Fitting a nanobody to the helices and strand edge of a monooxygenase

The chemical problem at this site was one of mixed character. Helices offered aromatic and aliphatic side chains interspersed with acids and bases, while a neighbouring strand offered backbone groups for hydrogen bonding. A binder had to cover the oily parts without stranding a charge or polar group that water had been solvating. The target was an antibiotic biosynthesis monooxygenase from Alphaproteobacteria, possibly a single domain of it, and the binder was a nanobody.

Target sequence: MPFAITVDFELAEGAREEFLKLVKANAAASVRDEPGCSRFDVLTPRGVGGGGDRVFLYEIYDDRTAFEAHLRTPHFADFDSATRPLVRRKTVVEFDVSEGGAP

Starting nanobody: QVQLVESGGGSVQAGGSLRLSCAASGNTDSIKTMGWFRQGPGKEREGVASIWTGYDLPYYTDSVKGRFTISQDNAKNTIYLQMNSLKPEDTAMYFCAGSNEIIGFVIREEDYDYWGRGTQVTVSS

A model of the two together, with the target as the first chain:
């Protein structure tokens, strides 16, 4: 059963441009270099207000073990370390995928 | 009902080492992050280190990086804090804490649901 991860980032003031550069690099490397990562979406809120200070990730892995492997990659380590000063809060939620939608 | 009990505090000369333990009991299945906080004399309680217990992924505040190591023994529902190269400014009451959420980076007390009573660490110069 596929294993999904969501990540909700609340960014420090002024951090959006640099954070998006870093997270997009991590997303690309995750899909490119990890056989167990099939999806890594970087989402930003639509509309008015403080949408620029929030970034949401939706990630799909083959299973929990594939996500554990992701956490050991050098691209994750680089991303995690570089983004620490850019983030006020990082919240991660785990899901089992009950029903997948076709693209 | 989660109970957290710290042990291993004490007095040590600067440059010395101590190892703290925190045993969790009760309904521990919901705990996803555990961590250590400390409160020095006249100071607010601050985060020291945390660990995602399901993934064994640690985080540290800058002032303890390279000197302190958080670890866990999941079979015993216990986390540890190995404190090396201790300094007088590390003197504090150290608290174990647990959260039902996977919380990263900034170790803030408002993100934690369960707390121990604390164990005193005193580092003399």
């Amino acid at each position: 059963m596929p294993f999904a991860i969501t990540v909700d980032f609340e960014l420090a003031e002024g951090a959006r441009e640099e954070f998006l550069k870093l997270v997009k690099a991590n997303a690309a490397a995750s899909v490119r270099d990890e056989p167990g990562c099939s999806r890594f979406d970087v989402l930003t809120p639509r509309g008015v207000g403080g949408g620029g200070d929030r970034v949401f990730l939706y990630e799909i892995y083959d299973d929990r073990t594939a996500f554990e492997a992701h956490l050991r990659t050098p691209h994750f380590a680089d991303f995690d370390s570089a983004t620490r000063p850019l983030v006020r809060r990082k919240t991660v939620v785990e899901f089992d995928v009950s029903e997948g939608g076709a693209p | 009902q989660v109970q957290l009990v710290e042990s291993g505090g004490g007095s040590v000369q600067a440059g010395g080492s101590l190892r703290l333990s925190c045993a969790a009991s009760g309904n521990t299945d919901s705990i996803k992050t555990m961590g250590w906080f400390r409160q020095g004399p006249g100071k607010e309680r601050e985060g020291v280190a945390s660990i995602w217990t399901g993934y064994d992924l640690p985080y540290y505040t800058d002032s303890v990086k390279g000197r302190f190591t958080i670890s866990q023994d999941n079979a015993k529902n216990t986390i540890y804090l190995q404190m090396n190269s201790l300094k007088p400014e590390d003197t504090a009451m150290y608290f174990c804490a647990g959260s039902n959420e996977i919380i990263g980076f900034v170790i803030r007390e408002e993100d934690y649901d369960y707390w121990g009573r604390g164990t005193q660490v005193t580092v003399s110069s």

Every structure and every change in binding described here was predicted by computation, and none was measured. Residues are numbered sequentially along each chain, with no antibody numbering scheme.

In the starting model, the binder's CDR2 loop faced the helices, CDR3 ran along the target strand from R89 to E94, and K32 in CDR1 formed a salt bridge with the target's E94. Each variant was made from, and compared with, the best design up to that point, which we will call the working design.

1. The first variant changed Y to E at position 55 and L to K at position 57, both in CDR2, and what this did, basically, was reduce predicted binding sharply. The binder's Y55 had lain against the target's R64, F67, E68, L71 and E94, hydrogen bonding to E94, and L57 had rested on the target's F76. With charges at both positions, no reliable complex emerged. Putting an acid near two glutamates and a lysine against a phenyl ring was plausibly costly, though the two effects could not be separated. The starting design stayed.

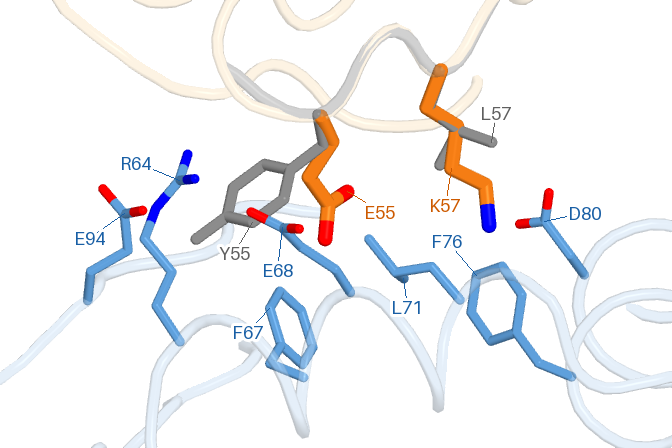
Y to E at position 55 and L to K at position 57, with the variant laid onto the earlier design's pose near target F67, L71, F76 and E94; old side chains are gray, new ones orange and target residues blue. Only one of the repeated predictions is pictured each time, with dashes for its possible hydrogen bonds; the text goes by what most predictions agree on, which may be fewer bonds.

2. Within CDR3, changing R to I at position 108 left the predicted affinity about where it was. The arginine had leaned on the target's R89, bringing two positive charges together, whereas the isoleucine made no lasting contact. Relief of the repulsion may have offset the lost packing. The change was not kept.

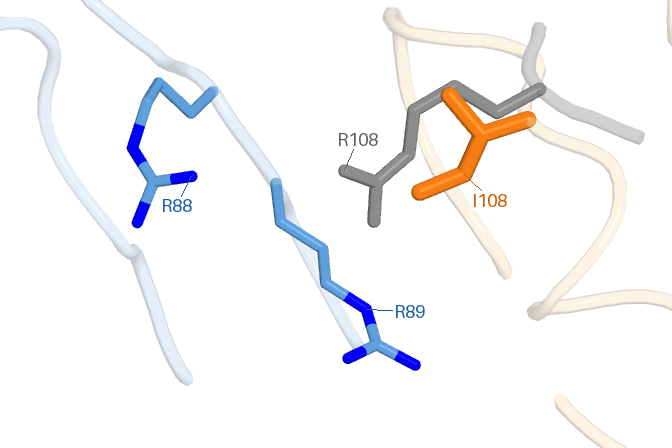
R to I at position 108, with target R88 and R89.

3. For the modelled complex, G to N at position 104 in CDR3 was an affinity-neutral change. The asparagine preserved glycine's backbone hydrogen bond with the target's K90 and added packing against that residue, as did the binder's W52. Next door, however, the binder's F105 lost contact with the target's D80, V87 and K90. Gains and losses apparently cancelled, and glycine stayed.

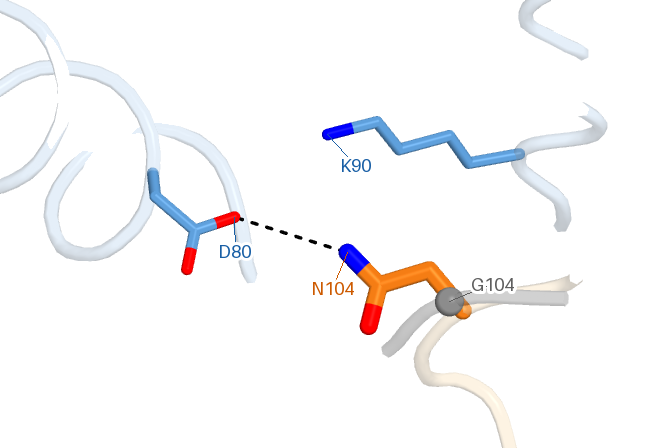
G to N at position 104, with target D80 and K90.

4. Next came a binder carrying Y to L at position 55, which fell far short of the working design in predicted binding. Tyrosine's broad contact with the target helix and its hydrogen bond to the target's E94 gave way to a complex that could not be modelled with confidence. Leucine is hydrophobic but has neither a flat ring nor a hydroxyl, so oiliness alone seemed insufficient. Tyrosine was retained.

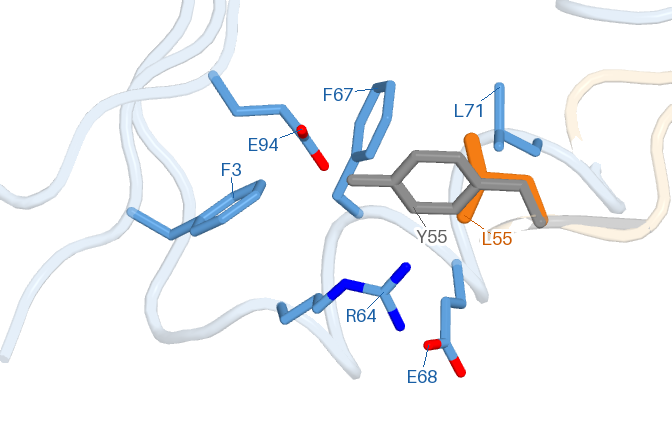
Y to L at position 55, with the variant laid onto the earlier design's pose among target R64, F67, E68, L71 and E94.

5. Changing I to L at position 103 together with F to Y at position 105, both in CDR3, improved predicted binding. Residue 103 only grazed the target's R89, K90 and T91, before and after. Y105 kept phenylalanine's contacts with the target's D80, R84, V87 and K90, reached T83 as well, and hydrogen bonded to D80 and T83. A hydroxyl finding polar partners was an appealing explanation, but neither change was tested alone. Both entered the working design.

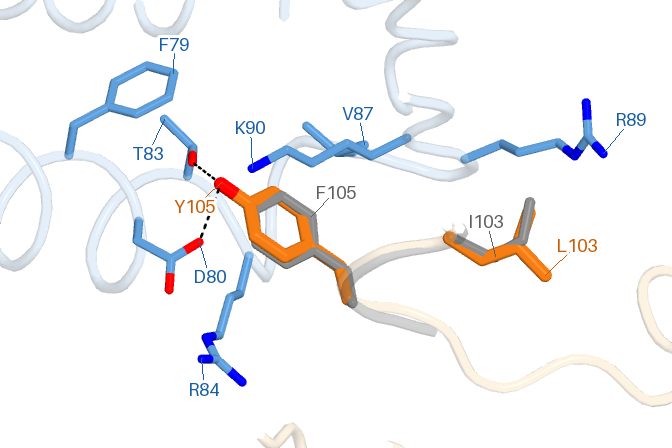
F to Y at position 105 and I to L at position 103, with target D80, T83, R84, V87, R89 and K90.

6. Introducing G to Q at position 104 greatly decreased the computed affinity. Locally, the glutamine kept the backbone bond to the target's K90 and added packing and another hydrogen bond there, and the binder's W52 reached the target's F67. But the binder's K32 lost its salt bridge to E94, its L57 left F76, and its Y105 no longer packed against T83. The longer side chain seemed to have unsettled contacts across the interface, and it was dropped.

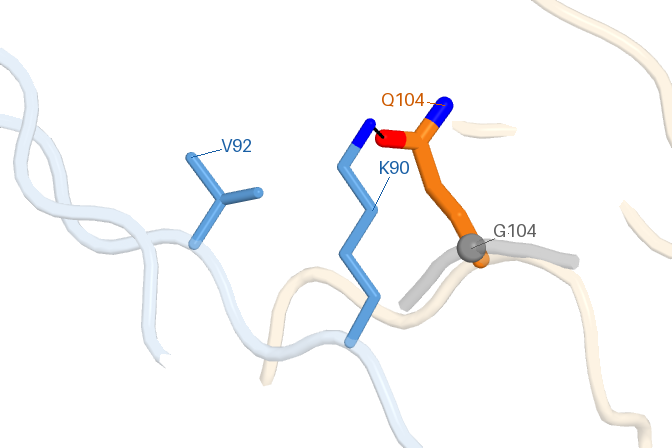
G to Q at position 104, with target K90 and V92.

7. What G to Y at position 104 did was cut predicted binding heavily. The ring lay against the target's K90, but the backbone hydrogen bond was gone. The binder's W52 again gained F67, while its L57 lost F76 and its Y105 lost both packing and hydrogen bonding with T83. With asparagine tolerated earlier, this suggested room for only a modest side chain. Glycine remained.

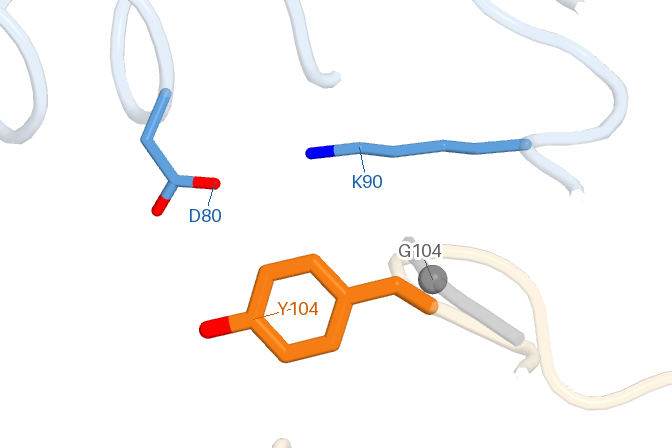
G to Y at position 104, with target D80 and K90.

8. Within CDR2, changing G to S at position 54 and Y to V at position 59 markedly decreased the predicted affinity. The backbone of G54 had hydrogen bonded to the target's R64, whereas serine merely brushed R64 and E68. Y59 had rested against the target's R84, which the shorter valine scarcely reached. Either loss could have been responsible, and neither change was kept.

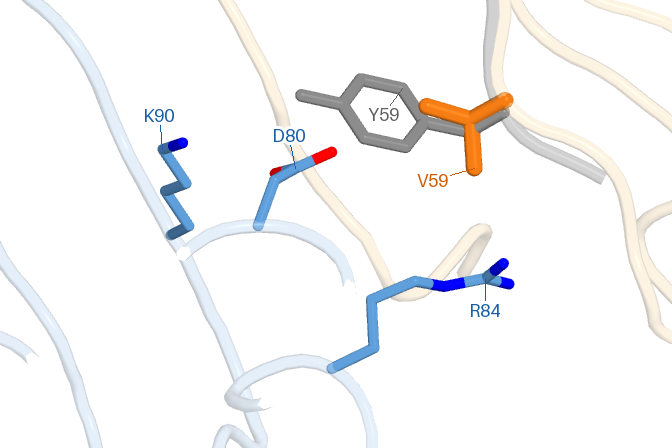
Y to V at position 59, with target D80, R84 and K90.

9. The variant with Y to W at position 55 in CDR2 and I to F at position 102 in CDR3 was strongly affinity-reducing in the prediction. I102 had paired its backbone with the target's V92 and laid its side chain against V92 and E94, the glutamate that the binder's Y55 also touched. The variant yielded no dependable binding arrangement. Two enlarged side chains may have crowded this region, but their separate effects were unknown. Both were set aside.

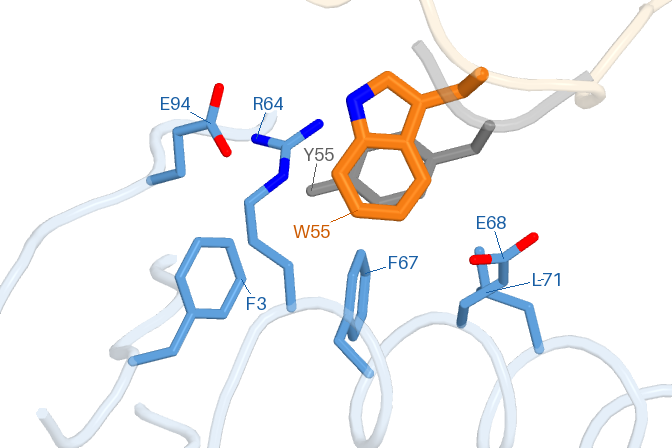
Y to W at position 55, with target R64, F67, E68, L71 and E94.

10. The binder carrying L to Y at position 57 outperformed the working design in predicted binding. Leucine had touched only the target's F76; tyrosine spanned L71 and F76 and hydrogen bonded to D80. Elsewhere, the backbone of the binder's framework residue Y60 bonded to R84, its Y105 reached F9, and its D111 settled against R89. A ring with a polar tip appeared well suited to a hydrophobic patch bordered by an acid. This became the working design.

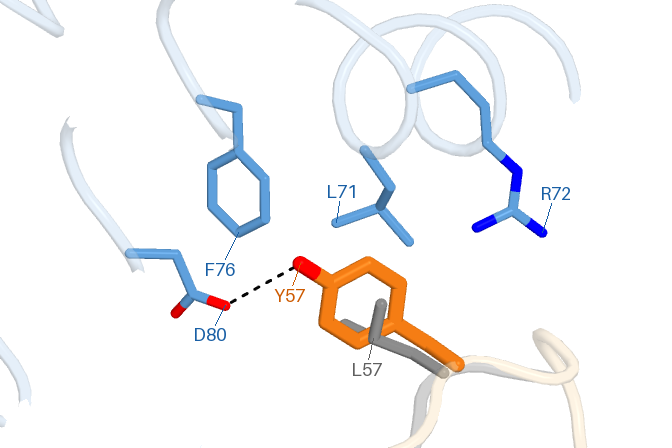
L to Y at position 57, with target L71, F76 and D80.

11. Changing L to G at position 103 along with G to E at position 104 weakened predicted binding. Residue 103 was left with only a faint touch on the target's K90. E104 formed a salt bridge with the target's R84, but the backbone bond to K90 disappeared, as did the contacts of the binder's Y60 with R84, E101 with T91 and Y105 with F9. The new ion pair apparently did not repay these losses, and the pair was not carried forward.

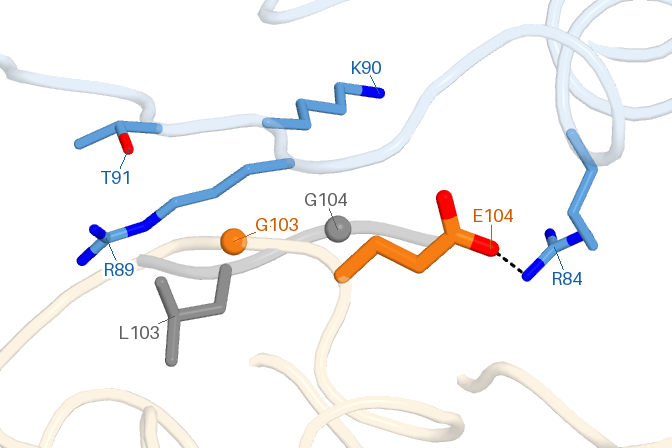
G to E at position 104 and L to G at position 103, with target R84, R89, K90 and T91.

12. Introducing R to P at position 108 increased the predicted affinity. The arginine's close approach to the target's R89 was gone, and proline only skimmed R88. The binder's W52 lost contact with K90 and its Y105 with F9, so the contacts did not readily explain the gain. Isoleucine had also removed the charge, without benefit, albeit in an earlier design. Proline's restriction of the loop backbone may therefore have contributed. It joined the working design.

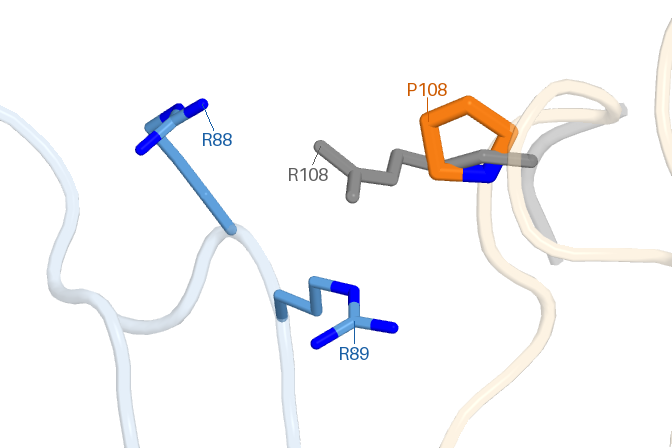
R to P at position 108, with target R88 and R89.

13. What I to V at position 107 in CDR3 did, basically, was leave predicted binding as it was. Isoleucine had only brushed the target's R88 and R89, and valine made no persistent contact. There was probably little to lose at so peripheral a position, and isoleucine stayed.

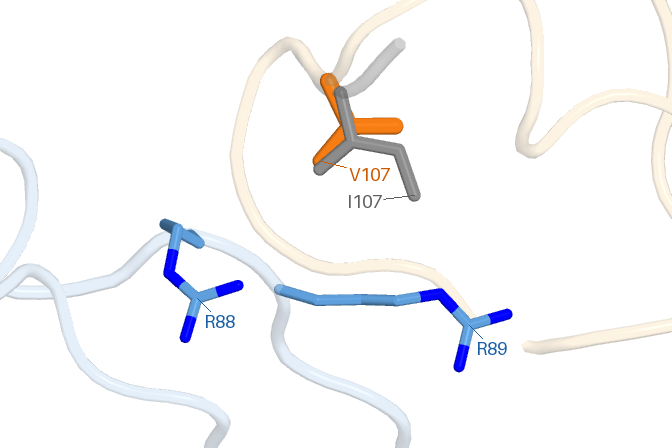
I to V at position 107, with target R88 and R89.

14. Within the binder, Y to D at position 55 caused a large drop in computed affinity. Tyrosine's contacts were all lost, and the aspartate ended up near the target's D80, acid beside acid. The binder's K32 lost its salt bridge to E94, and the hydrogen bonds from its Y57 to D80 and Y60 to R84 also went. A short, charged side chain seemed unable to hold the loop in place, and it was discarded.

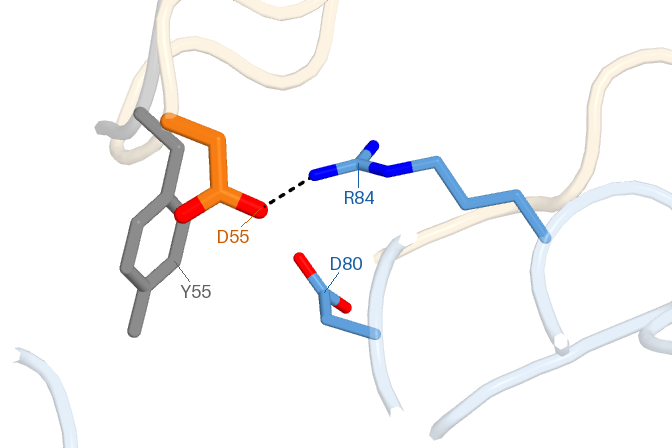
Y to D at position 55, with the old binder laid onto the new pose near target D80 and R84.

15. In the modelled complex, L to Y at position 103 was a strongly affinity-reducing change. Leucine had been marginal, whereas tyrosine paired its backbone with the target's V92, touched V92 and E94, and hydrogen bonded to E94. That backbone pairing had belonged to the binder's I102, which now lay against T91, while the binder's E101 lost T91 and its salt bridge with R89. CDR3 appeared to have slipped one residue along the strand, so the new contacts came at the expense of old ones. Leucine was kept.

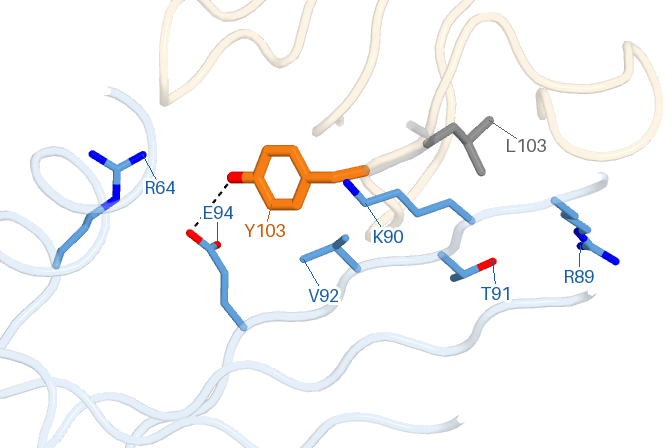
L to Y at position 103, with target R89, K90, T91, V92 and E94.

16. The binder carrying Y to F at position 55 and Y to R at position 57 underperformed the working design in predicted binding. F55 kept tyrosine's packing but could not hydrogen bond to the target's E94, and the binder's K32 lost its salt bridge there. R57 still touched the target's F76 and formed a salt bridge with D80, while trading packing against L71 for a bond to its backbone. The binder's K65 also came near the similarly charged target R84. The retained ring at 55 may have limited the damage, but the cost could not be assigned to either change. Both tyrosines stayed.

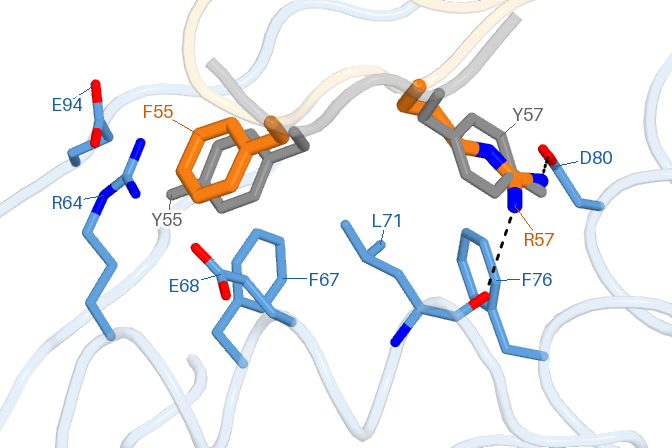
Y to F at position 55 and Y to R at position 57, with target F67, L71, F76, D80 and E94.

17. Changing Y to Q at position 55 greatly weakened predicted binding. Glutamine still hydrogen bonded to the target's E94 and touched F67 and L71, but no longer packed against R64, E68 or E94. The binder's K32 lost its salt bridge, and its G54 lost the backbone bond to R64. Supplying the hydrogen bond without the ring was apparently not enough, and the working design stood.

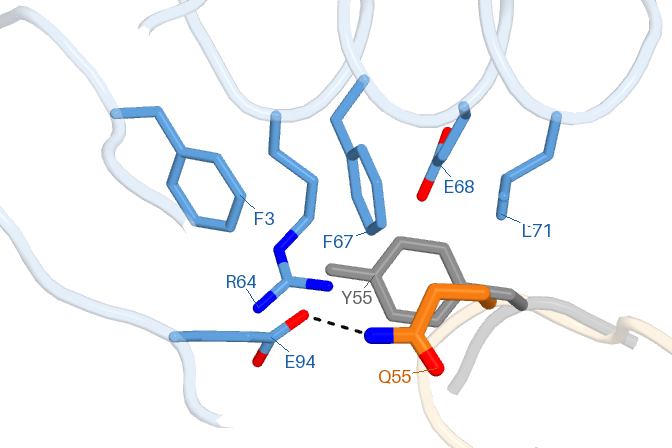
Y to Q at position 55, with target R64, F67, E68, L71 and E94.

The best design overall was the one from variant 12, carrying L to Y at position 57, I to L at position 103, F to Y at position 105 and R to P at position 108. It was predicted to bind far better than the start, with a confidently modelled interface.

Final nanobody: QVQLVESGGGSVQAGGSLRLSCAASGNTDSIKTMGWFRQGPGKEREGVASIWTGYDYPYYTDSVKGRFTISQDNAKNTIYLQMNSLKPEDTAMYFCAGSNEILGYVIPEEDYDYWGRGTQVTVSS

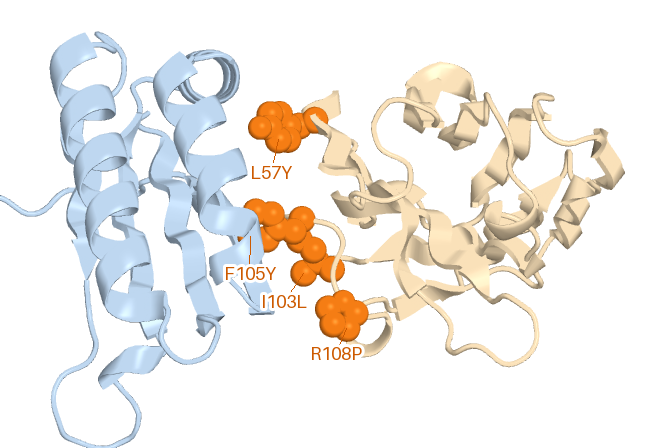
The whole final complex, with the target in pale blue, the binder in pale orange and the side chains that differ from the start as orange spheres.

So what did this target want? On the helices, the predictions favored aromatic rings with polar tips. The binder's Y55 covered R64, F67, E68 and L71 while bonding to E94, and every variant that replaced it fared worse. Its Y57 joined the L71 and F76 patch to D80. In the final model, its Y59 also hydrogen bonded to D80, and its Y105 lay across D80, R84, V87 and K90 while bonding to T83.

Along the strand, the predictions favored an undisturbed backbone pairing, from the binder's I102 to the target's V92 and from its G104 to K90. Complementary charges flanked this pairing, with the binder's K32 at E94 and its E101 and D111 at R89. Proline was preferred to arginine at binder position 108, while position 107 tolerated a smaller side chain. The things to avoid were a non-aromatic residue at 55, a long or bulky side chain at 104, a large ring at 103, and, more generally, a new local contact gained by breaking several established ones.